# Mutational analysis of a nanobody against an IS110-like transposase domain

The target was the transposase IS110-like N-terminal domain-containing protein from Oscillospiraceae, possibly a single domain of that protein. The binder was a nanobody of 121 residues. All structures and all binding effects were computed; none was measured. Residues are numbered sequentially along each chain as shown.

Target: MNPLYVGIDISSSSNVVYFMKPDGTKHSCFPVSNSLDGARLLSNRIVSAITSESLTDLIIGLEATSVYGDSLVCFLREDGNLAPYNKKIHSIPTRLKSSWMLT

Starting nanobody: QVQLQESGGGLVQPGGSLRLSCAASGRIPKYYTMSWFRQAPGKEREFVAVAFRYDGSGFYADSVQGRFTVSRDDAKNTVYLQMNSLKPEDTAVYYCAINGRDSSGRPERYWGQGTQVTVSA

Folding the sequences together gives this model.
């Protein structure tokens, strides 16, 4: 297993993405918008990193507490751009999410 | 499995241009990413560029940014590398690669045979 680690913080109107290499060193950090364009940018940035670092696996963790977080998880699971790679997506629900499902 | 054939290499003077092509054939993955790598004598194979699916843009190594342009023709399963302002440091065998999965479903990168690019006066 030779993964790119992708951490996504979706706790506000902007999302912050962190890439970490298998040796634990930080690769990059950047924002993505809450939109299809932001999701596609994330997908392209994943492909660029996994290709240039010659990795094979993706471990994606996010703390999704919003409707956009659920939509992003669905996008990443179905994204053909990421289909060549073994990916694991860990969405960490919070016990207080129910008040946010309608926002 | 998928087969890749590079073409378009050759001898060119510094400042010149070449356009490489890589055609995929055989068992082409439904979803794939095509990229370019190069290997100079005595050096390890290094990343050059990758072509994105969504918008036809690409990502480039710092050493070629602004001089090389990658593009795709999905109808022909072909990726191109337009190389401008070539330098002697660009001399290498250029390989295209496709990321997909093998018959066991494991992630696999498939390589072409390579095409030689030589930049010298």
């Amino acid at each position: 297993m030779n993964p790119l680690y992708v951490g996504i913080d979706i706790s506000s109107s902007s999302n912050v993405v962190y890439f970490m290499k298998p040796d634990g060193t930080k690769h990059s950090c950047f924002p993505v918008s809450n939109s299809l364009d932001g999701a596609r940018l994330l997908s392209n940035r994943i492909v660029s990193a996994i290709t240039s670092e010659s990795l094979t696996d993706l471990i994606i963790g996010l703390e999704a507490t919003s409707v956009y977080g659920d939509s992003l998880v669905c996008f990443l699971r179905e994204d053909g751009n990421l289909a060549p790679y073994n990916k694991k997506i860990h969405s960490i629900p919070t016990r207080l999410k129910s008040s946010w499902m309608l926002t | 499995q998928v087969q890749l054939q590079e073409s378009g290499g050759g001898l060119v003077q510094p400042g010149g241009s070449l356009r490489l092509s890589c055609a995929a054939s055989g068992r082409i993955p439904k979803y794939y990413t095509m990229s370019w790598f190069r290997q100079a004598p005595g050096k390890e194979r290094e990343f050059v560029a990758v072509a994105f699916r969504y918008d036809g843009s690409g990502f480039y190594a710092d050493s070629v940014q602004g001089r090389f342009t990658v593009s795709r023709d999905d109808a022909k399963n072909t990726v191109y590398l337009q190389m401008n302002s070539l330098k002697p440091e660009d001399t290498a065998v250029y390989y295209c690669a496709i990321n997909g999965r093998d018959s066991s479903g494991r992630p696999e990168r498939y390589w072409g045979q390579g095409t030689q690019v030589t930049v010298s006066a």

The target site combined a helical surface (R40, S43, N44, V47, S48, I50, T51 and S52), a second helical patch (F75, G80, N81 and A83), the loop residues S54, L55, T56, D79, P84 and Y85, and the strand residue N86. It was therefore mixed in character, with small and hydrophobic residues beside polar and charged ones.

In the starting design, CDR1 residues Y31 and T33 packed against target G80 and V47. In CDR2, V50, F52 and F59 lay along the helix around S48, while R53 and Y54 reached N81 and D79. In CDR3, N99, R101, P107 and R109 covered the stretch from T51 to N86. Framework residues F37 and F47 packed against T51. Each mutant below was built on the baseline, meaning the best design up to that point.

## 1. E108R

This mutation replaced an acidic CDR3 residue with a basic one. E108 had no steady contact with the target. The mutant is expected to enhance affinity, and it became the baseline. R108 made no steady contact either. Elsewhere, binder T33 gave up its packing on target V47 for a hydrogen bond to Y85, and N99 lost its hydrogen bond to Y85 but still packed there. These contacts do not explain the gain.

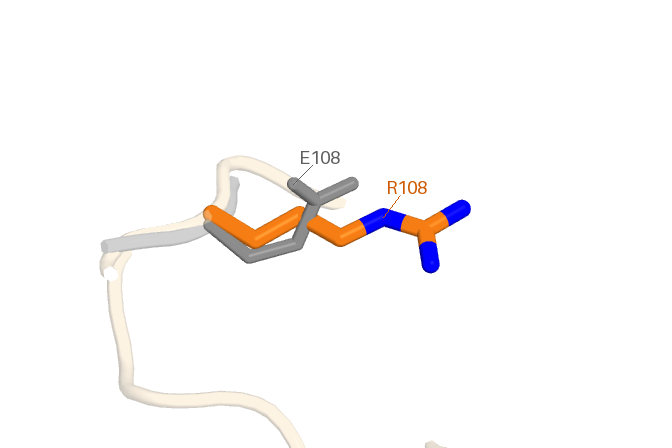
Close-up of E108R, with the old side chain in gray and the new one in orange; no target residue (blue elsewhere) is close enough to be drawn. Dashes in these pictures mark polar contacts in a single prediction; only those that persist from model to model count as bonds in the text.

## 2. R53Y/R101M

The first mutation changed CDR2, where R53 packed on target N81. The second changed CDR3, where the R101 side chain hydrogen-bonded to N86 and to the backbone of A83 and Y85, and packed on P84. Together they are expected to reduce affinity greatly, so the baseline stood. Neither new residue was placed reliably by the model. Methionine has no charge and cannot replace the hydrogen bonds of arginine, which probably contributed, although the share of R53Y is unknown.

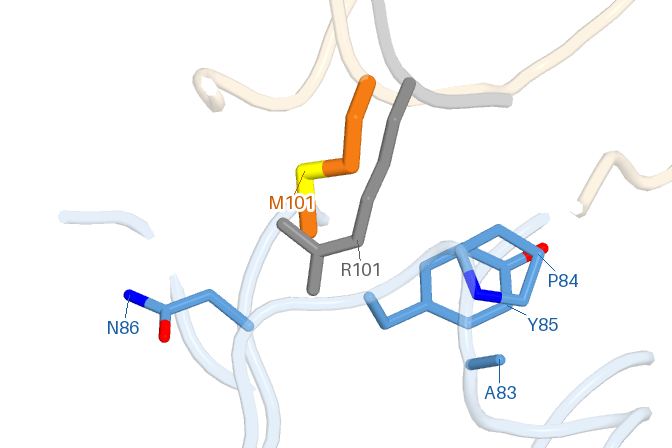
Close-up of R101M, with target residues A83, P84, Y85 and N86.

## 3. V50H

V50, in CDR2, packed on target T51. Histidine at this position is larger and more polar. A large reduction in affinity is expected, and the baseline was retained. The position of H50 could not be modelled with confidence. A plausible reason is that the small hydrophobic side chain suited this part of the helix better than a bulkier polar ring.

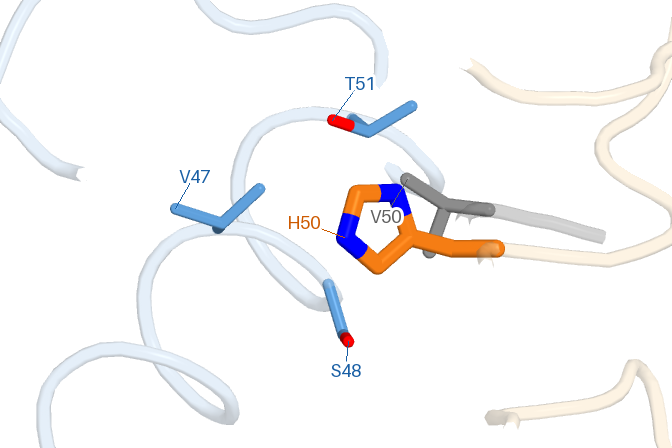
Close-up of V50H, with target residues V47, S48 and T51.

## 4. P107Y

P107, in CDR3, packed on target Y85 and N86. The mutation put a large aromatic side chain in place of the compact proline. This mutant is expected to reduce affinity greatly, and the baseline did not change. Y107 packed on T56, P84 and Y85 but no longer on N86, and binder N99 lost its packing on Y85. The larger ring probably crowded its neighbours, so that new contacts did not amount to a better interface.

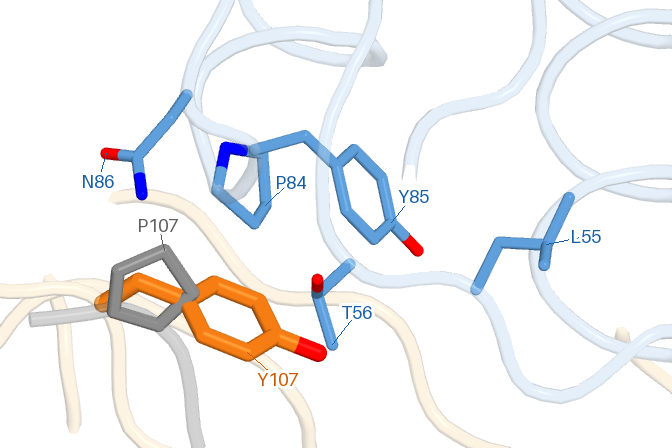
Close-up of P107Y, with target residues L55, T56, P84, Y85 and N86.

## 5. F52G/P107Y

Here the same P107Y was combined with a CDR2 mutation, F52G. F52 packed on target N44 and S48, and glycine removed that side chain altogether. The pair is expected to lower affinity by a large margin, leaving the baseline in place. Neither residue had a dependable modelled position. Since P107Y alone had a similarly poor outcome, the effect of F52G cannot be isolated.

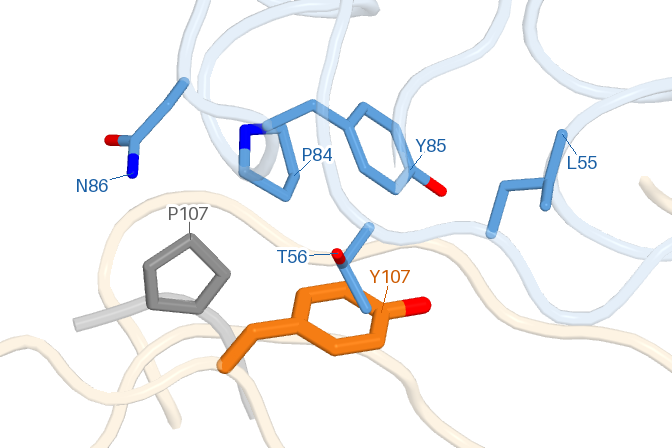
Close-up of P107Y, with target residues L55, T56, P84, Y85 and N86.

## 6. T33K/N99W

In CDR1, T33 hydrogen-bonded to target Y85; in CDR3, N99 packed on the same residue. The mutations introduced a long, charged side chain and a large aromatic one. Affinity is expected to be greatly reduced, and the baseline was kept. The model gave no trustworthy placement for K33 or W99. Added bulk at two nearby positions may have been hard to accommodate, but the mutations were not separated.

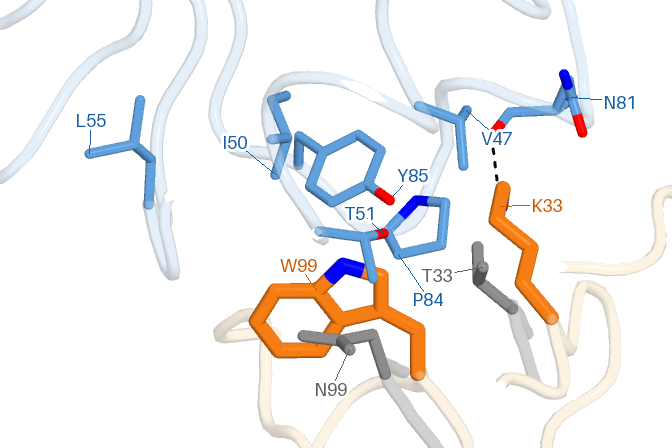
Close-up of T33K/N99W, with target residues V47, I50, T51, L55, N81, P84 and Y85.

## 7. T33V/N99M

The same two positions were changed again, this time to hydrophobic side chains. T33 still hydrogen-bonded to target Y85, and N99 still packed on it. The combination is expected to enhance affinity and was taken as the new baseline. V33 packed on V47, while M99 packed on T56 and Y85. In addition, R53 packed on G80 and the R109 side chain hydrogen-bonded to the backbone of L55. Hydrophobic contact probably compensated for the lost hydrogen bond, though the gain belongs to the pair.

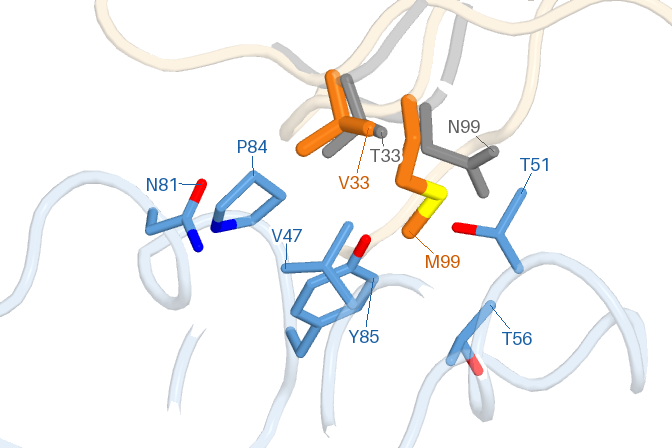
Close-up of T33V/N99M, with target residues V47, T51, T56, N81, P84 and Y85.

## 8. F59L

F59, at the far end of CDR2, packed on target S48. Leucine kept the position hydrophobic but removed the aromatic ring. Affinity is expected to fall greatly, and the baseline stayed as it was. L59 still packed on S48, whereas binder F52 lost its own contact there. So small a change in contacts does not account for the size of the predicted loss.

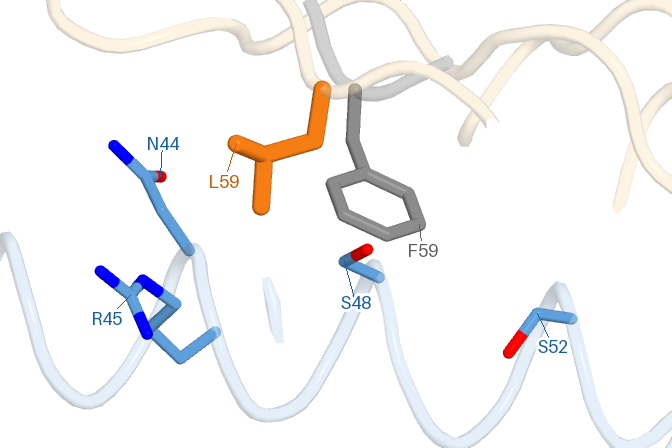
Close-up of F59L, with target residues N44, R45, S48 and S52.

## 9. V33I/P107L

V33 packed on target V47, and P107 on T56, Y85 and N86. Both mutations kept a hydrophobic side chain but made it larger. The mutant is expected to have greatly reduced affinity, and it did not replace the baseline. Neither I33 nor L107 was confidently positioned. Extra size may have been unfavourable, but the data do not show at which position.

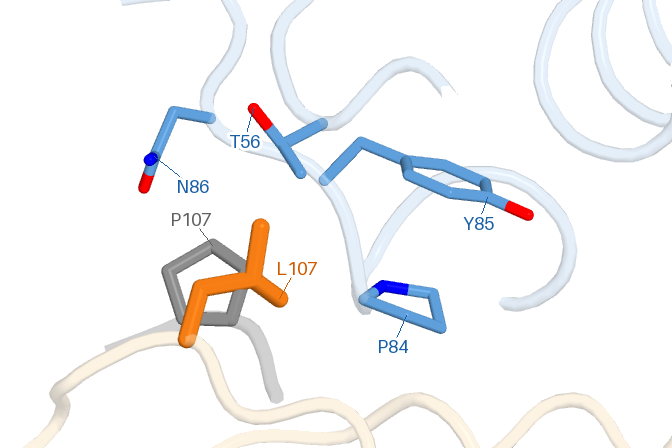
Close-up of P107L, with target residues T56, P84, Y85 and N86.

## 10. Y54D/G100W

Y54, in CDR2, hydrogen-bonded to target D79 and packed on R40, S43, F75, D79 and N81. G100, in CDR3, made only marginal contact with P84. The mutations introduced an acid and a large aromatic residue. Together they are expected to reduce affinity greatly, so the baseline was unchanged. The new side chains had no reliable pose. An acid facing the acidic D79 would probably be repelled, but G100W may also have contributed.

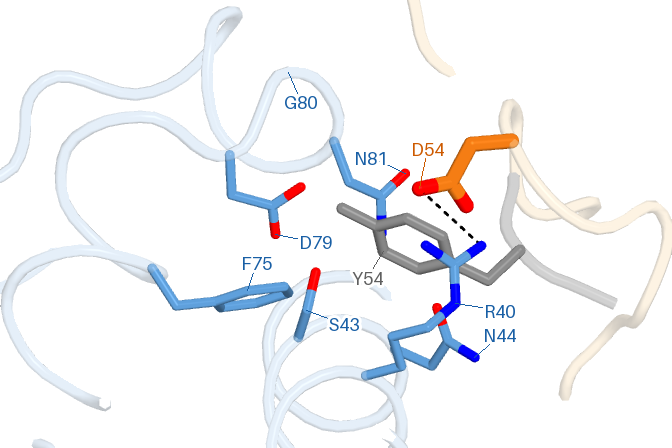
Close-up of Y54D, with target residues R40, S43, N44, F75, D79, G80 and N81.

## 11. P107H

P107 packed on target T56, Y85 and N86, and the mutation introduced a polar ring. A large reduction in affinity is expected, and the baseline was carried on. H107 packed on P84, Y85 and N86, and its side chain hydrogen-bonded to the backbone of P84. At the same time, R101 lost its hydrogen bonds to A83, Y85 and N86. The bulkier ring probably disturbed its surroundings, at a cost that one new hydrogen bond did not cover.

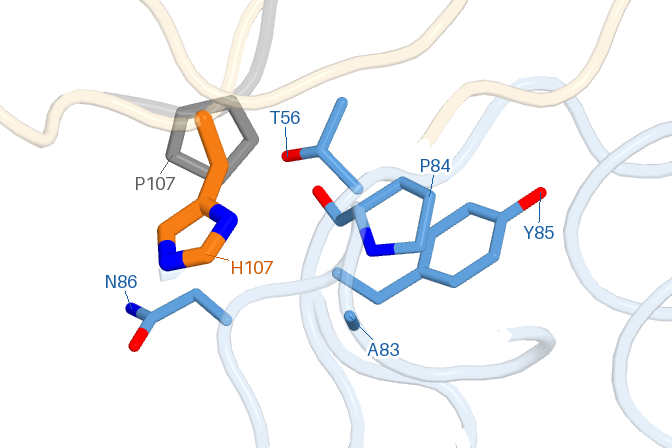
Close-up of P107H, with target residues T56, A83, P84, Y85 and N86.

## 12. F52M/Y54F

F52 packed on target N44 and S48. Y54 hydrogen-bonded to D79 and packed on R40, S43, F75, D79 and N81. The mutations exchanged one hydrophobic residue for another and removed the hydroxyl of the tyrosine. Affinity is expected to be about the same, and the baseline was not replaced. M52 packed on N44, V47 and S48, while F54 packed only on D79 and N81. Gains at M52 may have offset losses at F54.

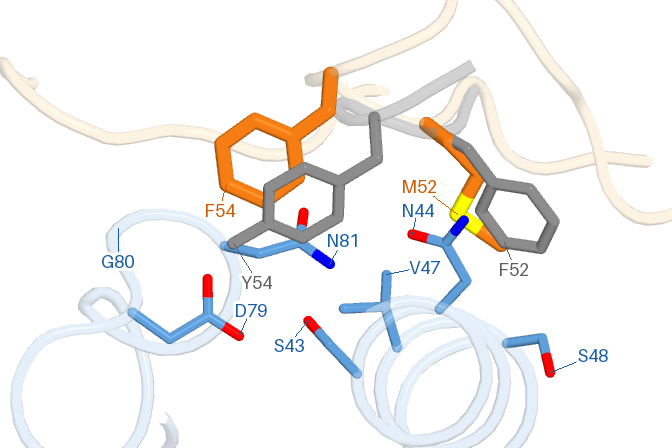
Close-up of F52M/Y54F, with target residues S43, N44, V47, S48, D79, G80 and N81.

## 13. F52D/R109I

F52 packed on target N44 and S48. In CDR3, R109 packed on S54, and its side chain hydrogen-bonded to the backbone of L55. The mutations put an acid in CDR2 and removed a positive charge from CDR3. The double mutant is expected to bind with greatly reduced affinity, and the baseline was retained. Neither residue was modelled with certainty. Isoleucine cannot form the hydrogen bond of R109, and aspartate lacks the hydrophobic surface of F52; either loss could matter.

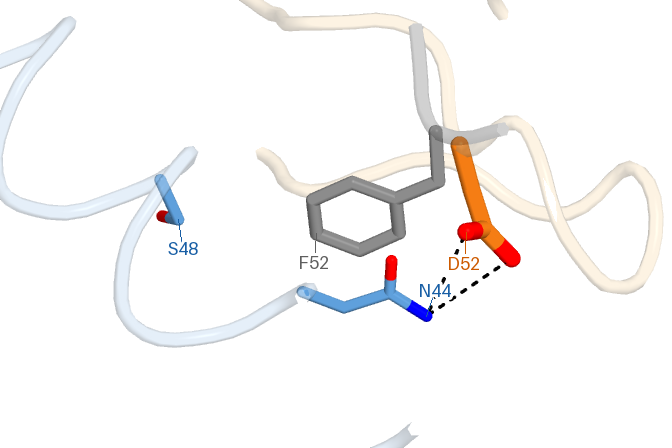
Close-up of F52D, with target residues N44 and S48.

## 14. S57G

S57, in CDR2, had no steady contact with the target, and glycine removed its small polar side chain. The mutant is expected to enhance affinity and was adopted as the baseline. G57 also made no steady contact. Nearby, Y54 gained packing on target N44, while F52 lost its packing on S48. This exchange does not clearly explain the improvement.

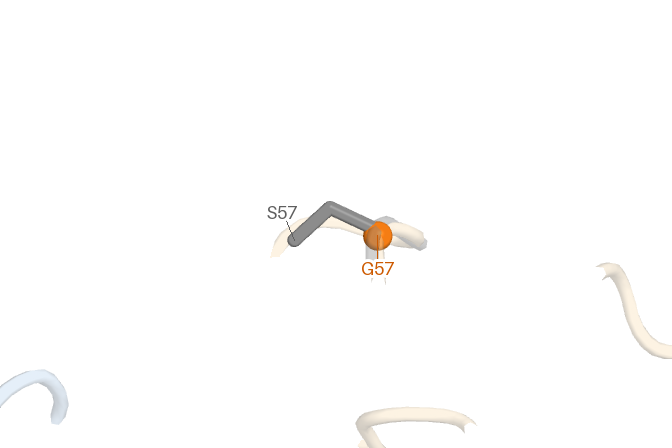
Close-up of S57G; no target residue is close enough to be drawn.

## 15. M99N/P107A

M99 packed on target T56 and Y85, and P107 on T56, P84, Y85 and N86. The mutations restored the original asparagine and shortened the proline to alanine. No real change in affinity is expected, and the baseline remained. N99 and A107 each packed only on Y85. V33 gained packing on Y85, but R101 lost its packing on P84 and R109 its hydrogen bond to L55. Why the net effect was neutral is not clear from these contacts.

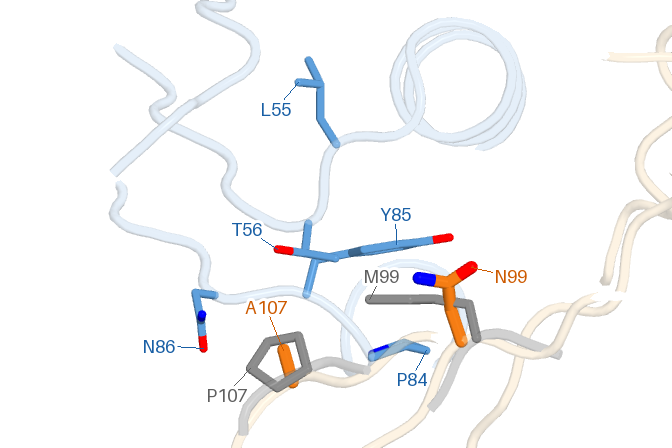
Close-up of M99N/P107A, with target residues L55, T56, P84, Y85 and N86.

## 16. F52Y

F52 now packed only on target N44. Tyrosine kept the aromatic ring and added a hydroxyl. This mutation is expected to leave affinity roughly unchanged, so the baseline was kept. Y52 packed on N44 and S48, and V50 also gained packing on S48. The similar size and aromatic character of the two residues probably explain the small effect.

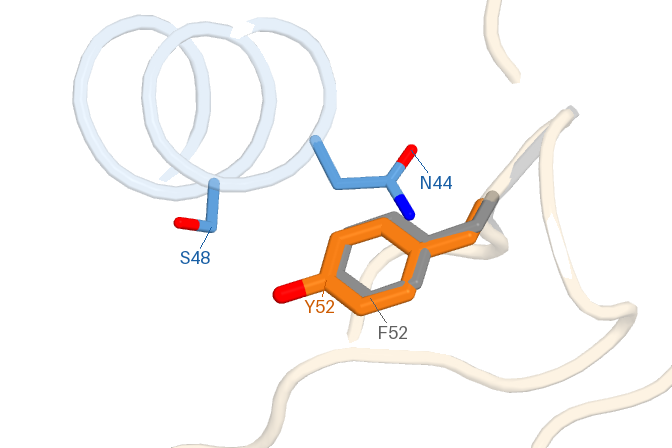
Close-up of F52Y, with target residues N44 and S48.

## 17. Y32F

Y32, in CDR1, lay at the edge of the interface and made only slight contact with target P84. The mutation removed its hydroxyl. Affinity is expected to stay about level, and the baseline did not change. F32 had the same slight contact, which suggests that the hydroxyl had no important role in binding.

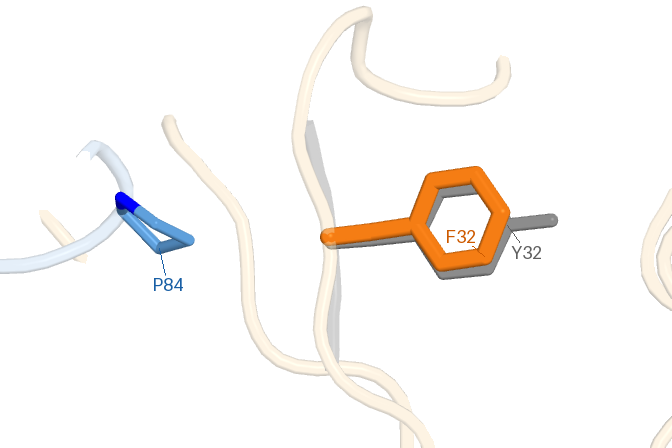
Close-up of Y32F, with target residue P84.

## 18. F52L/R53S

Two neighbouring CDR2 residues were changed. F52 packed on target N44, and R53 on N81. The mutations gave a smaller hydrophobic residue and a short polar one. The pair is expected to enhance affinity and became the baseline. L52 packed on N44 and V47. The backbone of S53 hydrogen-bonded to N44, and S53 also hydrogen-bonded to N81. Y54 lost its packing on S43, N44 and D79. The new polar contacts may have outweighed that loss, but the two mutations were not tested apart.

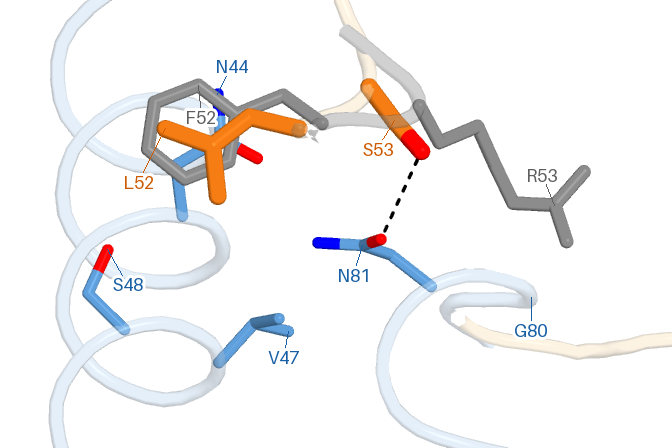
Close-up of F52L/R53S, with target residues N44, V47, S48, G80 and N81.

## 19. Y31D

Y31, in CDR1, packed on target G80, A83 and P84. The mutation replaced its aromatic ring with a small, acidic side chain. Affinity is expected to be about the same, and the baseline was left in place. D31 packed on the same three residues, which is consistent with the neutral result.

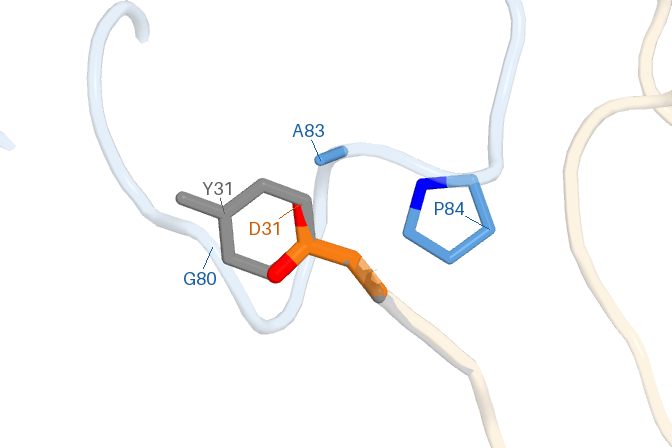
Close-up of Y31D, with target residues G80, A83 and P84.

## The final design

The best design was therefore the F52L/R53S mutant, which also carried E108R, T33V, N99M and S57G. Compared with the starting nanobody, it is expected to enhance affinity greatly.

Final nanobody: QVQLQESGGGLVQPGGSLRLSCAASGRIPKYYVMSWFRQAPGKEREFVAVALSYDGGGFYADSVQGRFTVSRDDAKNTVYLQMNSLKPEDTAVYYCAIMGRDSSGRPRRYWGQGTQVTVSA

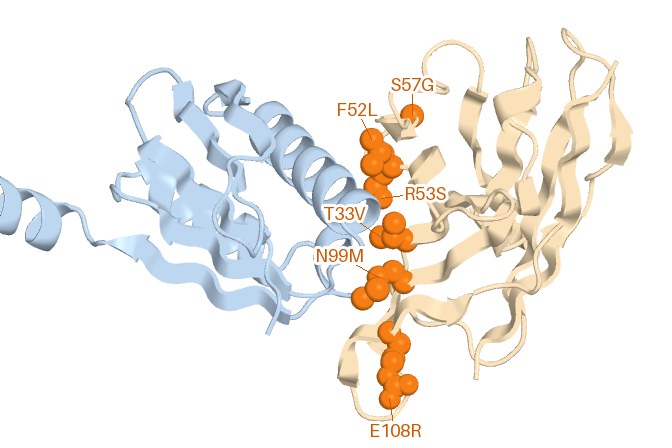
The whole final complex, with the target in pale blue, the binder in pale orange and the side chains that differ from the start as orange spheres.

## What this target wants from a binder

The predictions favor a hydrophobic CDR2 surface against the target helix around N44, V47, S48 and T51. Position 50 should stay small and hydrophobic, since histidine was predicted to be costly, and position 59 should stay phenylalanine rather than leucine. Position 52 tolerated tyrosine, and methionine and leucine were acceptable in the pairs that contained them. Glycine and aspartate appeared there only in poor pairs, so their own cost is uncertain.

Around D79 and N81, the favored pattern is a short polar residue at position 53 and an aromatic one at position 54. Serine at 53 was tested only with F52L. The hydroxyl of Y54 may be dispensable, but an acid beside D79 is best avoided.

Near Y85, valine at 33 and methionine at 99 did well together, whereas bulkier or charged replacements appeared only in poor combinations. Position 107 should stay compact: tyrosine and histidine were each predicted to be harmful alone, while alanine was tolerated alongside M99N. R101 and R109 are best kept for their hydrogen bonds to the target, although each was replaced only together with another residue.

Finally, E108R and S57G were predicted to help without touching the target. Positions outside the direct interface therefore deserve testing, even when the contacts cannot explain the result.